# Substitutions in an antibody Fv against a Cytophagales RNA-binding protein

The target is an RNA-binding protein from Cytophagales, or possibly one domain of it.

Target sequence: MKKPSKSENSRRADIVSLKDSIQSLLKAYRLQGKLNEVTVVGSWEKVMGKAVALKTQEVYVSNGKLFVRLSSAPLKHELVMAKTRVMQLINDEVGEAVIKEVVFL

Starting Fv, with heavy (H:) and light (L:) chains each numbered sequentially: VH: EVQLVQSGAEVKKPGSSVKVSCKASGGIFRKYTFSWVRQAPGQGLEWMGGIAVVSGTTNYAQKFQGRVTITADESTSTAYMELSSLRSEDTAVYYCARGPRTHQFALSWGQGTLVTVSS VL: NFMLTQPHSVSESPGKTVTISCTRSSGSIEFTYVYWYQQRPGSAPTTVIYRDDERPSGVPDRFSGSIDSSSNSASLTISGLKTEDEADYYCQSSSLRTDIGVFGGGTKLTVL

A model of the two together, with the target as the first chain:
């Protein structure tokens, strides 16, 4: 049982503080997810190399999918055949499994 | 500064196994890949395989598939390579090499471990 | 699978420039990284070029790397040759499909 001096305002303040802490935690998880997506995009050249990056028109993440638009059909053909490995390399560079599929546009 | 210190030389009989250790210092162990490269007397460098510590993903050269096992222990910052069913042609210096998180290349090399396989 | 072909040996005089080639048999060399290693007799290898053209700390700027996509090859160039550069040199590359690290056969550099 709480001490006799505990008031309803103190209990209500504890409930509000817990709600604020939960919202802060949820915001942090959302920000970490966004940071991971930015890190994935920023890792493309480091993982794939300068030549691939120069032939890359667009790279972005949406819903755990890495979308890549390439200006070279021969390169696109090679990378389509290596999708699973590209996904593995990117996730390893980030340090966690952010990407669950790679899509070449 | 990165240092890779390997276990000492070993003499083995054909048919046995050898396990070479590679203790890494400097940096955060899980941020690296570790590769194993051997060099038979008078020969070139031969890639055996590697491990990405962050995911535990291993890759092995086809020649060694089924005989080599590469592992990493984060608690001791040590990579291991075990080669089984040893033959005389496995006599070589075995190097560990440390690279960045995703690529099978080396920025740092261990001192090498001589493994001699003789009857 | 692919192979990396290097000349077996090259030689050149002190102060001159040498280029060691590394030609890839299949798949494009430009879509992966190329690394270069130096091994002096009786010593472990050391890395002299990584990621095609970058030098680790402590490697002199007279070592340089390049890629020529038209010949599907990489090159290590050493200018201002010194007797201490006498060593074996190896290139290494990989394949995204197989994630296999492949070494070239090595080149013995003699400085006369």
């Amino acid at each position: 049982m709480k001490k006799p001096s505990k008031s309803e305002n103190s209990r209500r303040a504890d409930i509000v503080s817990l709600k604020d802490s939960i919202q802060s935690l949820l915001k942090a998880y959302r920000l970490q997810g966004k940071l991971n997506e930015v890190t994935v995009v920023g890792s493309w050249e480091k993982v794939m190399g300068k030549a691939v990056a120069l032939k890359t028109q667009e790279v972005y993440v949406s819903n755990g999918k890495l979308f890549v638009r390439l200006s070279s059909a021969p390169l696109k053909h090679e990378l389509v055949m290596a999708k699973t490995r590209v996904m593995q390399l990117i996730n390893d560079e980030v340090g966690e499994a952010v990407i669950k599929e790679v899509v070449f546009l | 500064e990165v240092q890779l210190v390997q276990s000492g030389a070993e003499v083995k009989k054909p048919g046995s196994s050898v396990k070479v250790s590679c203790k890494a210092s400097g940096g955060i162990f899980r941020k690296y890949t570790f590769s194993w490269v051997r060099q038979a007397p008078g020969q070139g460098l031969e890639w055996m395989g590697g491990i990405a510590v962050v995911s535990g993903t291993t890759n092995y050269a086809q020649k060694f598939q089924g005989r080599v096992t590469i592992t990493a222990d984060e608690s001791t910052s040590t990579a291991y390579m075990e080669l089984s069913s040893l033959r005389s042609e496995d006599t070589a210096v075995y190097y560990c090499a440390r690279g960045p998180r995703t690529h099978q290349f080396a920025l740092s090399w261990g001192q090498g471990t001589l493994v001699t396989v003789s009857s | 699978n692919f192979m990396l072909t290097q000349p077996h040996s090259v030689s050149e005089s002190p102060g001159k420039t040498v280029t060691i080639s590394c030609t890839r048999s299949s798949g494009s060399i430009e879509f992966t990284y190329v690394y270069w290693y130096q091994q002096r007799p009786g010593s472990a290898p050391t890395t002299v070029i990584y990621r095609d053209d970058e030098r680790p700390s402590g490697v002199p700027d007279r070592f340089s790397g390049s890629i020529d996509s038209s010949s599907n090859s990489a090159s290590l160039t050493i200018s201002g040759l010194k007797t201490e550069d006498e060593a074996d040199y190896y290139c290494q590359s990989s394949s995204l499909r197989t994630d296999i690290g492949v070494f070239g056969g090595g080149t013995k550099l003699t400085v006369l």

Every structure and binding change here comes from a computed assessment of each variant's interface, not from measurement.

## 1. L:R97->Q

With L:R97->Q, predicted affinity stays about level with the starting design, our first reference. The arginine rests against target M81 (target residues carry no prefix), and glutamine reaches both M81 and A82. New contacts also appear elsewhere, with Q88 and E78, but bring no net benefit, so the reference stands.

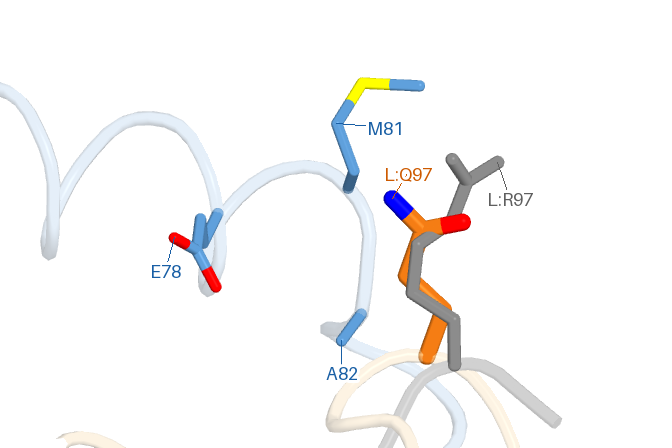
L:R97->Q near E78, M81 and A82, with the old side chain gray, the new one orange and target residues blue. Here and below, any dashes link polar atoms that lie close in one sampled model; the text goes by what most predictions agree on, which may be fewer bonds.

## 2. L:F31->Y

The calculation is essentially indifferent to L:F31->Y. Either ring lies against V52, L75 and E78, and the hydroxyl that tyrosine adds finds no hydrogen-bond partner in this mutant. Phenylalanine stays.

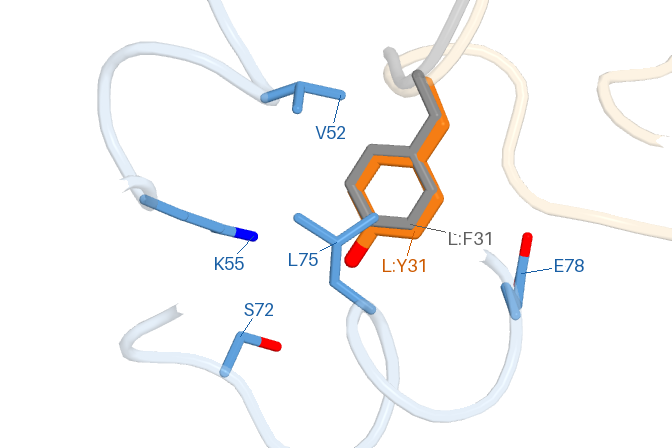
L:F31->Y among target V52, K55, L75 and E78.

## 3. H:S55->G

H:S55->G is strongly disfavored by the calculation. In the reference, this CDR-H2 serine hydrogen-bonds to D92 on a target helix. The mutant cannot be placed reliably on the target, so the cause must be inferred: glycine removes the hydroxyl and may also loosen the loop.

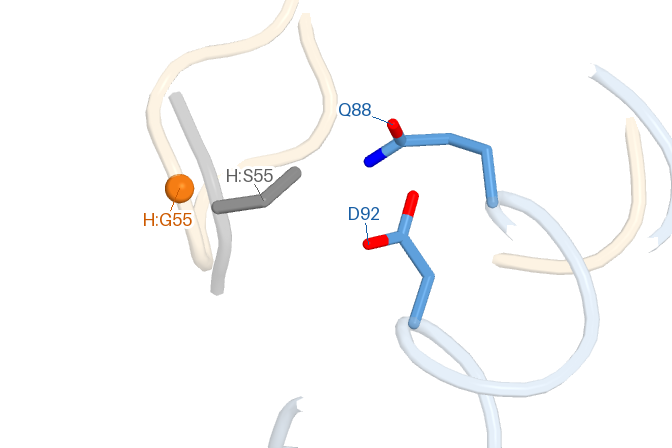
H:S55->G laid onto the reference pose, beside target Q88 and D92.

## 4. H:V54->N and L:F31->Y

Combining H:V54->N with L:F31->Y makes predicted affinity fall sharply. The valine normally sits against D92 and G95, while the mutant has no dependable binding geometry. Because the tyrosine alone is neutral, suspicion falls on exchanging a nonpolar valine for a polar amide, or on the combination.

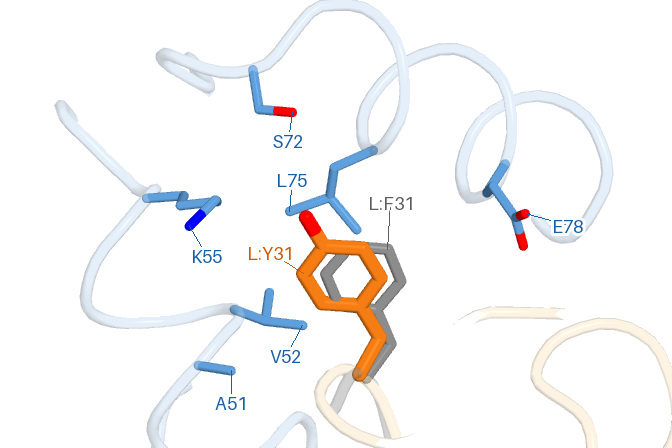
The L:F31->Y half of the pair, near target A51, V52, L75 and E78.

## 5. L:Y33->P and L:L96->F

Together, L:Y33->P and L:L96->F leave predicted affinity about where it was. Proline gives up the tyrosine's hydrogen bonds to the backbone of E45 and K46 and its packing with K46 and G49, and only grazes M48. Phenylalanine keeps the leucine's contact with M48 and extends to L79 and L89. Elsewhere, contacts with G95 and V52 disappear. Added hydrophobic packing may offset the losses, but neither substitution is tested alone, and neither is kept.

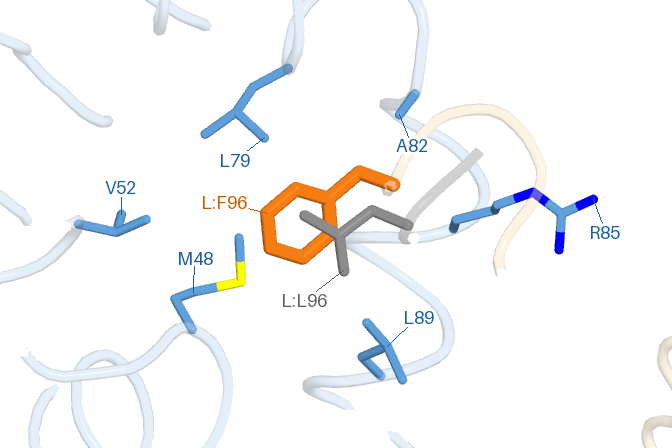
L:L96->F among target M48, L79, A82 and L89.

## 6. H:R101->H and L:F31->Y

The mutant carrying H:R101->H and L:F31->Y is disfavored by the calculation. The reference arginine lies along D92 and E93 and hydrogen-bonds to the backbone of E93 and V94. Histidine may be too short to do the same, a reading consistent with the tyrosine being harmless alone. The mutant's placement is too uncertain to confirm this.

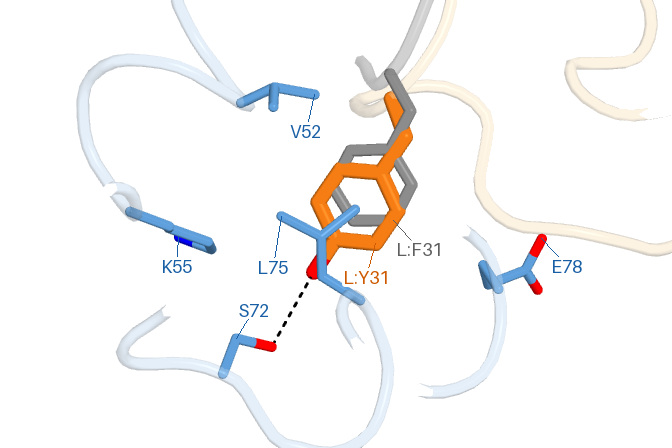
The L:F31->Y substitution of this mutant, with target V52, K55, L75 and E78.

## 7. L:R97->F

Predicted affinity falls with L:R97->F. An aromatic ring might seem a good partner for M81, which the arginine touches, yet no trustworthy complex emerges. Since glutamine is tolerated, this CDR-L3 position may suit polar side chains better than a rigid hydrophobic ring.

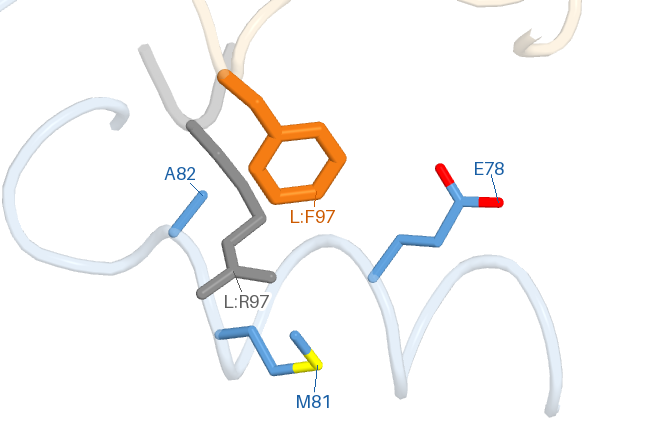
L:R97->F beside target E78, M81 and A82.

## 8. L:L96->Q

L:L96->Q brings a large fall in predicted affinity. Leucine meets M48, part of a hydrophobic patch that includes L79 and L89. The mutant's contacts are unresolved, but burying an amide there would probably cost hydrogen bonds to water without replacing them. That also fits the tolerance of phenylalanine in mutant 5.

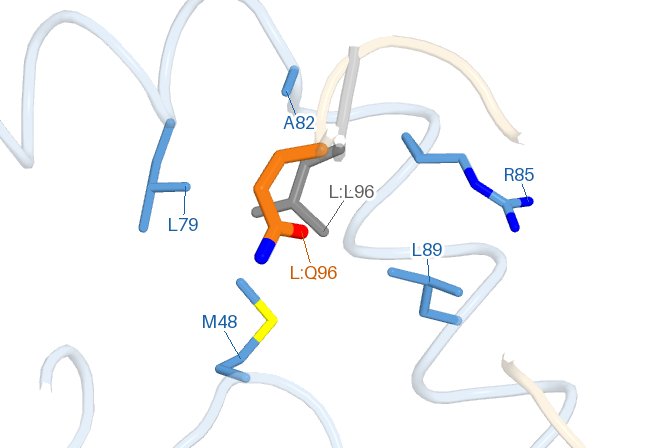
L:L96->Q facing target M48, L79 and L89.

## 9. L:R97->S

L:R97->S makes little difference to the calculation. Serine only brushes M81 and A82, so the arginine's packing against M81 appears dispensable. The trouble with phenylalanine is therefore more likely what it adds than what it removes. The starting design remains the reference.

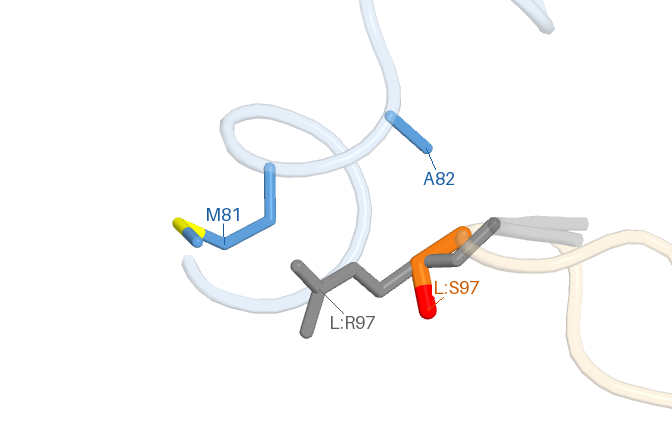
L:R97->S next to target M81 and A82.

## 10. H:A52->M and H:T102->N

The calculation heavily disfavors H:A52->M with H:T102->N. In the reference, the alanine just reaches D92, and the threonine nestles against L89, D92 and E93. Larger side chains could crowd this helix, but without a reliable pose or either single mutant, the blame cannot be divided.

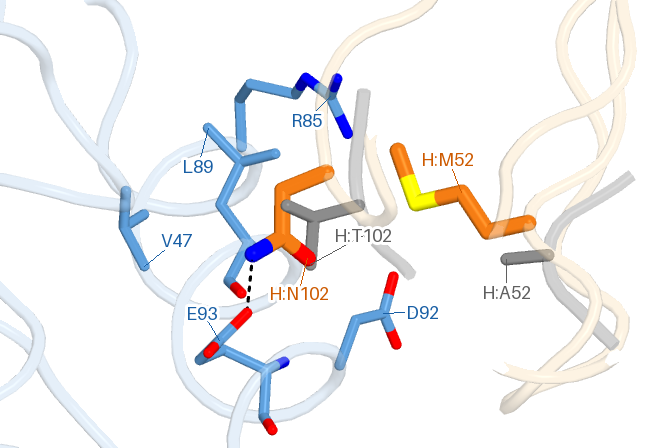
H:A52->M and H:T102->N near target L89, D92 and E93.

## 11. H:T102->S

Predicted affinity rises with H:T102->S. Serine preserves the packing against L89, D92 and E93 and adds a hydrogen bond to E93. Losing threonine's methyl group plausibly lets the hydroxyl turn toward its partner. Elsewhere, H:T57 settles against Q88 and L:L96 against L79. This mutant becomes the reference.

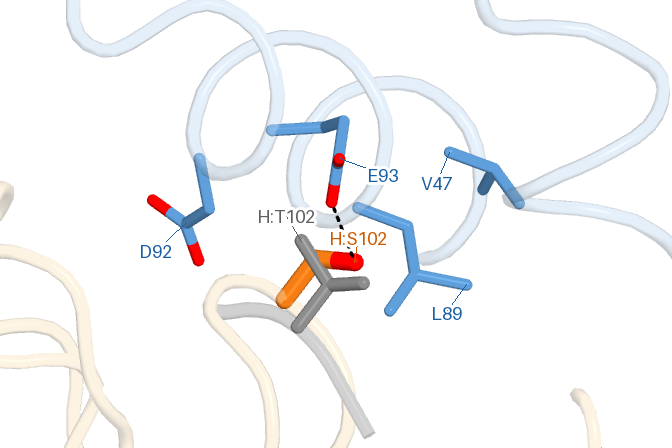
H:T102->S with target V47, L89, D92 and E93.

## 12. H:H103->K

With H:H103->K, predicted affinity falls far below that of the new reference. Histidine rests on V47 and hydrogen-bonds to its backbone. Lysine loses these interactions and puts a positive charge near R85, so lost fit and repulsion probably both contribute.

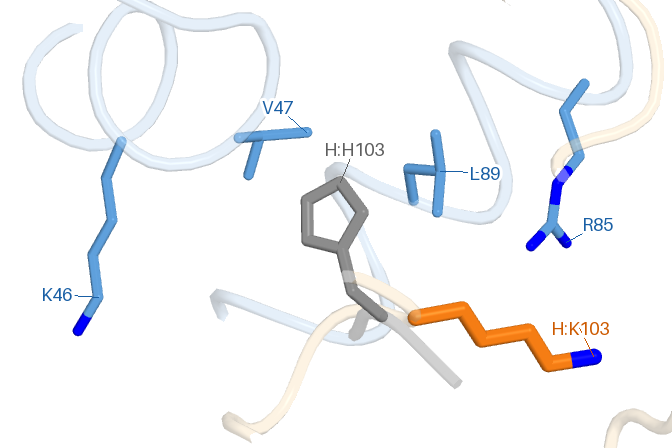
H:H103->K among target K46, V47, R85 and L89.

## 13. H:T57->Q

H:T57->Q is neither clearly favored nor disfavored by the calculation. Glutamine leans on Q88 just as threonine does, and its extra length gains no new partner. The substitution is not carried forward.

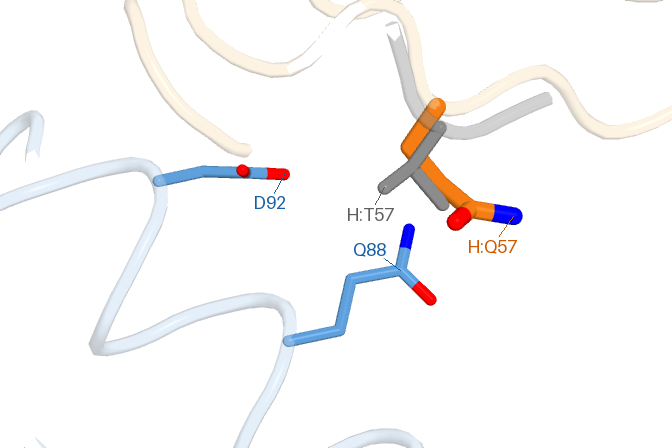
H:T57->Q beside target Q88 and D92.

## 14. H:V54->N

H:V54->N, this time alone, lowers predicted affinity. Asparagine makes only glancing contact with D92 and G95, where valine fits closely. Packing is also lost between H:T57 and Q88 and between H:S102 and D92. Valine thus seems to help seat both heavy-chain loops, which supports the suspicion raised by mutant 4.

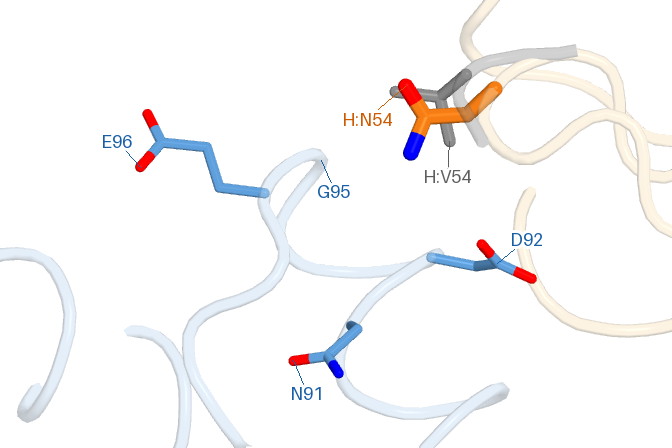
H:V54->N near target N91, D92, G95 and E96.

## 15. L:G27->Y

Predicted affinity holds roughly steady with L:G27->Y. Despite its size, tyrosine merely skims E78, as glycine does, and L:L96 loses touch with L79. The position appears peripheral, and the reference is unchanged.

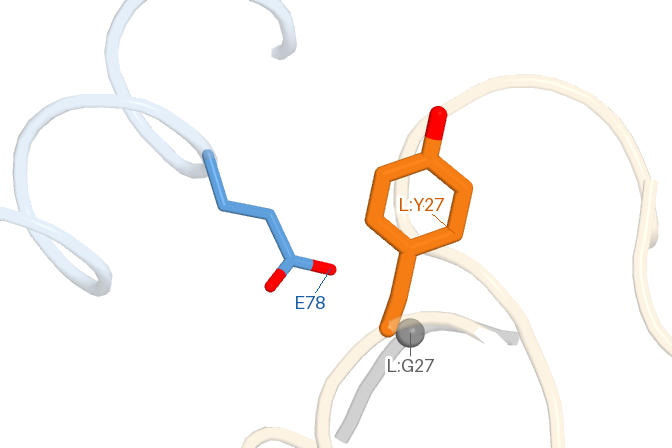
L:G27->Y next to target E78.

## 16. H:T57->R

H:T57->R is favored by the calculation. Arginine maintains the packing against Q88 and forms a salt bridge with D92, which apparently outweighs its closeness to the like-charged R85. Glutamine gives no benefit here, suggesting that charge and reach matter together. L:S28 also gains a hydrogen bond to E78. The reference now carries both H:S102 and H:R57.

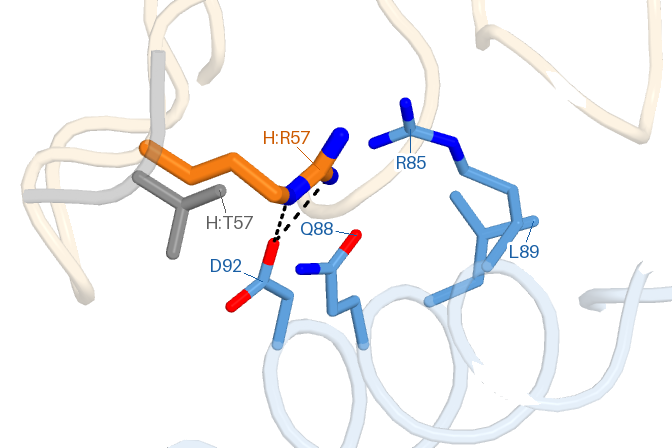
H:T57->R with target R85, Q88, L89 and D92.

## 17. L:F31->Y and L:D99->G

When L:F31->Y is paired with L:D99->G, predicted affinity rises. Tyrosine retains the contacts with V52, L75 and E78, adds A51, and hydrogen-bonds to K55, which phenylalanine only lies against. L:E30 gains a salt bridge to K55, while L:S28 loses its bond to E78. Glycine largely gives up the aspartate's packing with R85.

The interactions around K55 are a tempting explanation, but tyrosine alone is neutral in the starting design and the glycine is never isolated. Credit belongs to the pair, and both enter the reference.

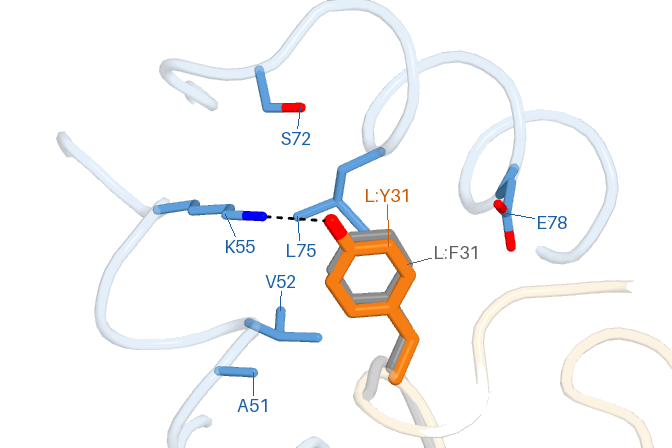
L:F31->Y surrounded by target A51, V52, K55, L75 and E78.

## 18. H:S102->A

The calculation disfavors H:S102->A. Alanine loses the hydrogen bond to E93 and the packing against D92 and E93, and scarcely reaches L89. Across the interface, L:Y31 also lets go of A51, V52 and K55. Serine outperforms both threonine and alanine, so the position seems to prefer a hydroxyl on a small, unbranched side chain. Serine stays.

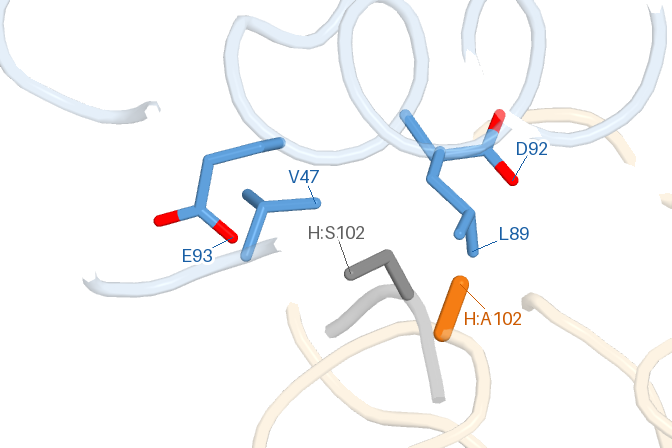
H:S102->A beside target V47, L89, D92 and E93.

## The best design and what the predictions favor

Mutant 17 is the best overall. It carries H:T57->R, H:T102->S, L:F31->Y and L:D99->G, has a confidently modelled interface, and is strongly favored over the start by the calculation.

Final sequences: VH: EVQLVQSGAEVKKPGSSVKVSCKASGGIFRKYTFSWVRQAPGQGLEWMGGIAVVSGRTNYAQKFQGRVTITADESTSTAYMELSSLRSEDTAVYYCARGPRSHQFALSWGQGTLVTVSS VL: NFMLTQPHSVSESPGKTVTISCTRSSGSIEYTYVYWYQQRPGSAPTTVIYRDDERPSGVPDRFSGSIDSSSNSASLTISGLKTEDEADYYCQSSSLRTGIGVFGGGTKLTVL

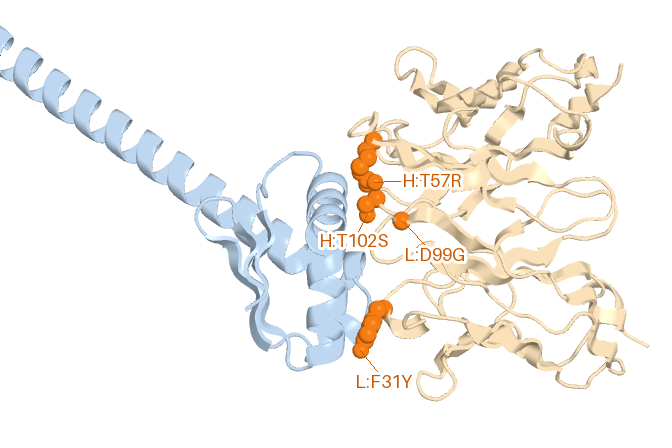
The whole final complex, with the target pale blue, the binder pale orange and side chains that differ from the start as orange spheres.

The predictions favor a heavy chain fitted closely to the target surface from Q88 to G95. That means a compact nonpolar side chain at H:V54, small hydroxyl groups at H:S55 and H:S102 for D92 and E93, and a long, positive H:R57 reaching D92. H:R101 and H:H103 supply hydrogen bonds to the target's backbone and appear worth preserving.

On the light chain, they favor a hydrophobic residue at L:L96, near L79, and retain an aromatic ring against V52, L75 and E78, with L:Y31 doing best in the company of L:G99. Acidic L:E30 and L:D53 meet K55 and K50 in the model, though neither is varied. L:G27 tolerates tyrosine, and L:R97 accepts smaller polar residues.

The predictions argue against amides at H:V54 or L:L96, removing the hydroxyl from H:S55 or H:S102, lysine at H:H103 near R85, phenylalanine at L:R97, and enlarging heavy-chain positions 52 and 102 together.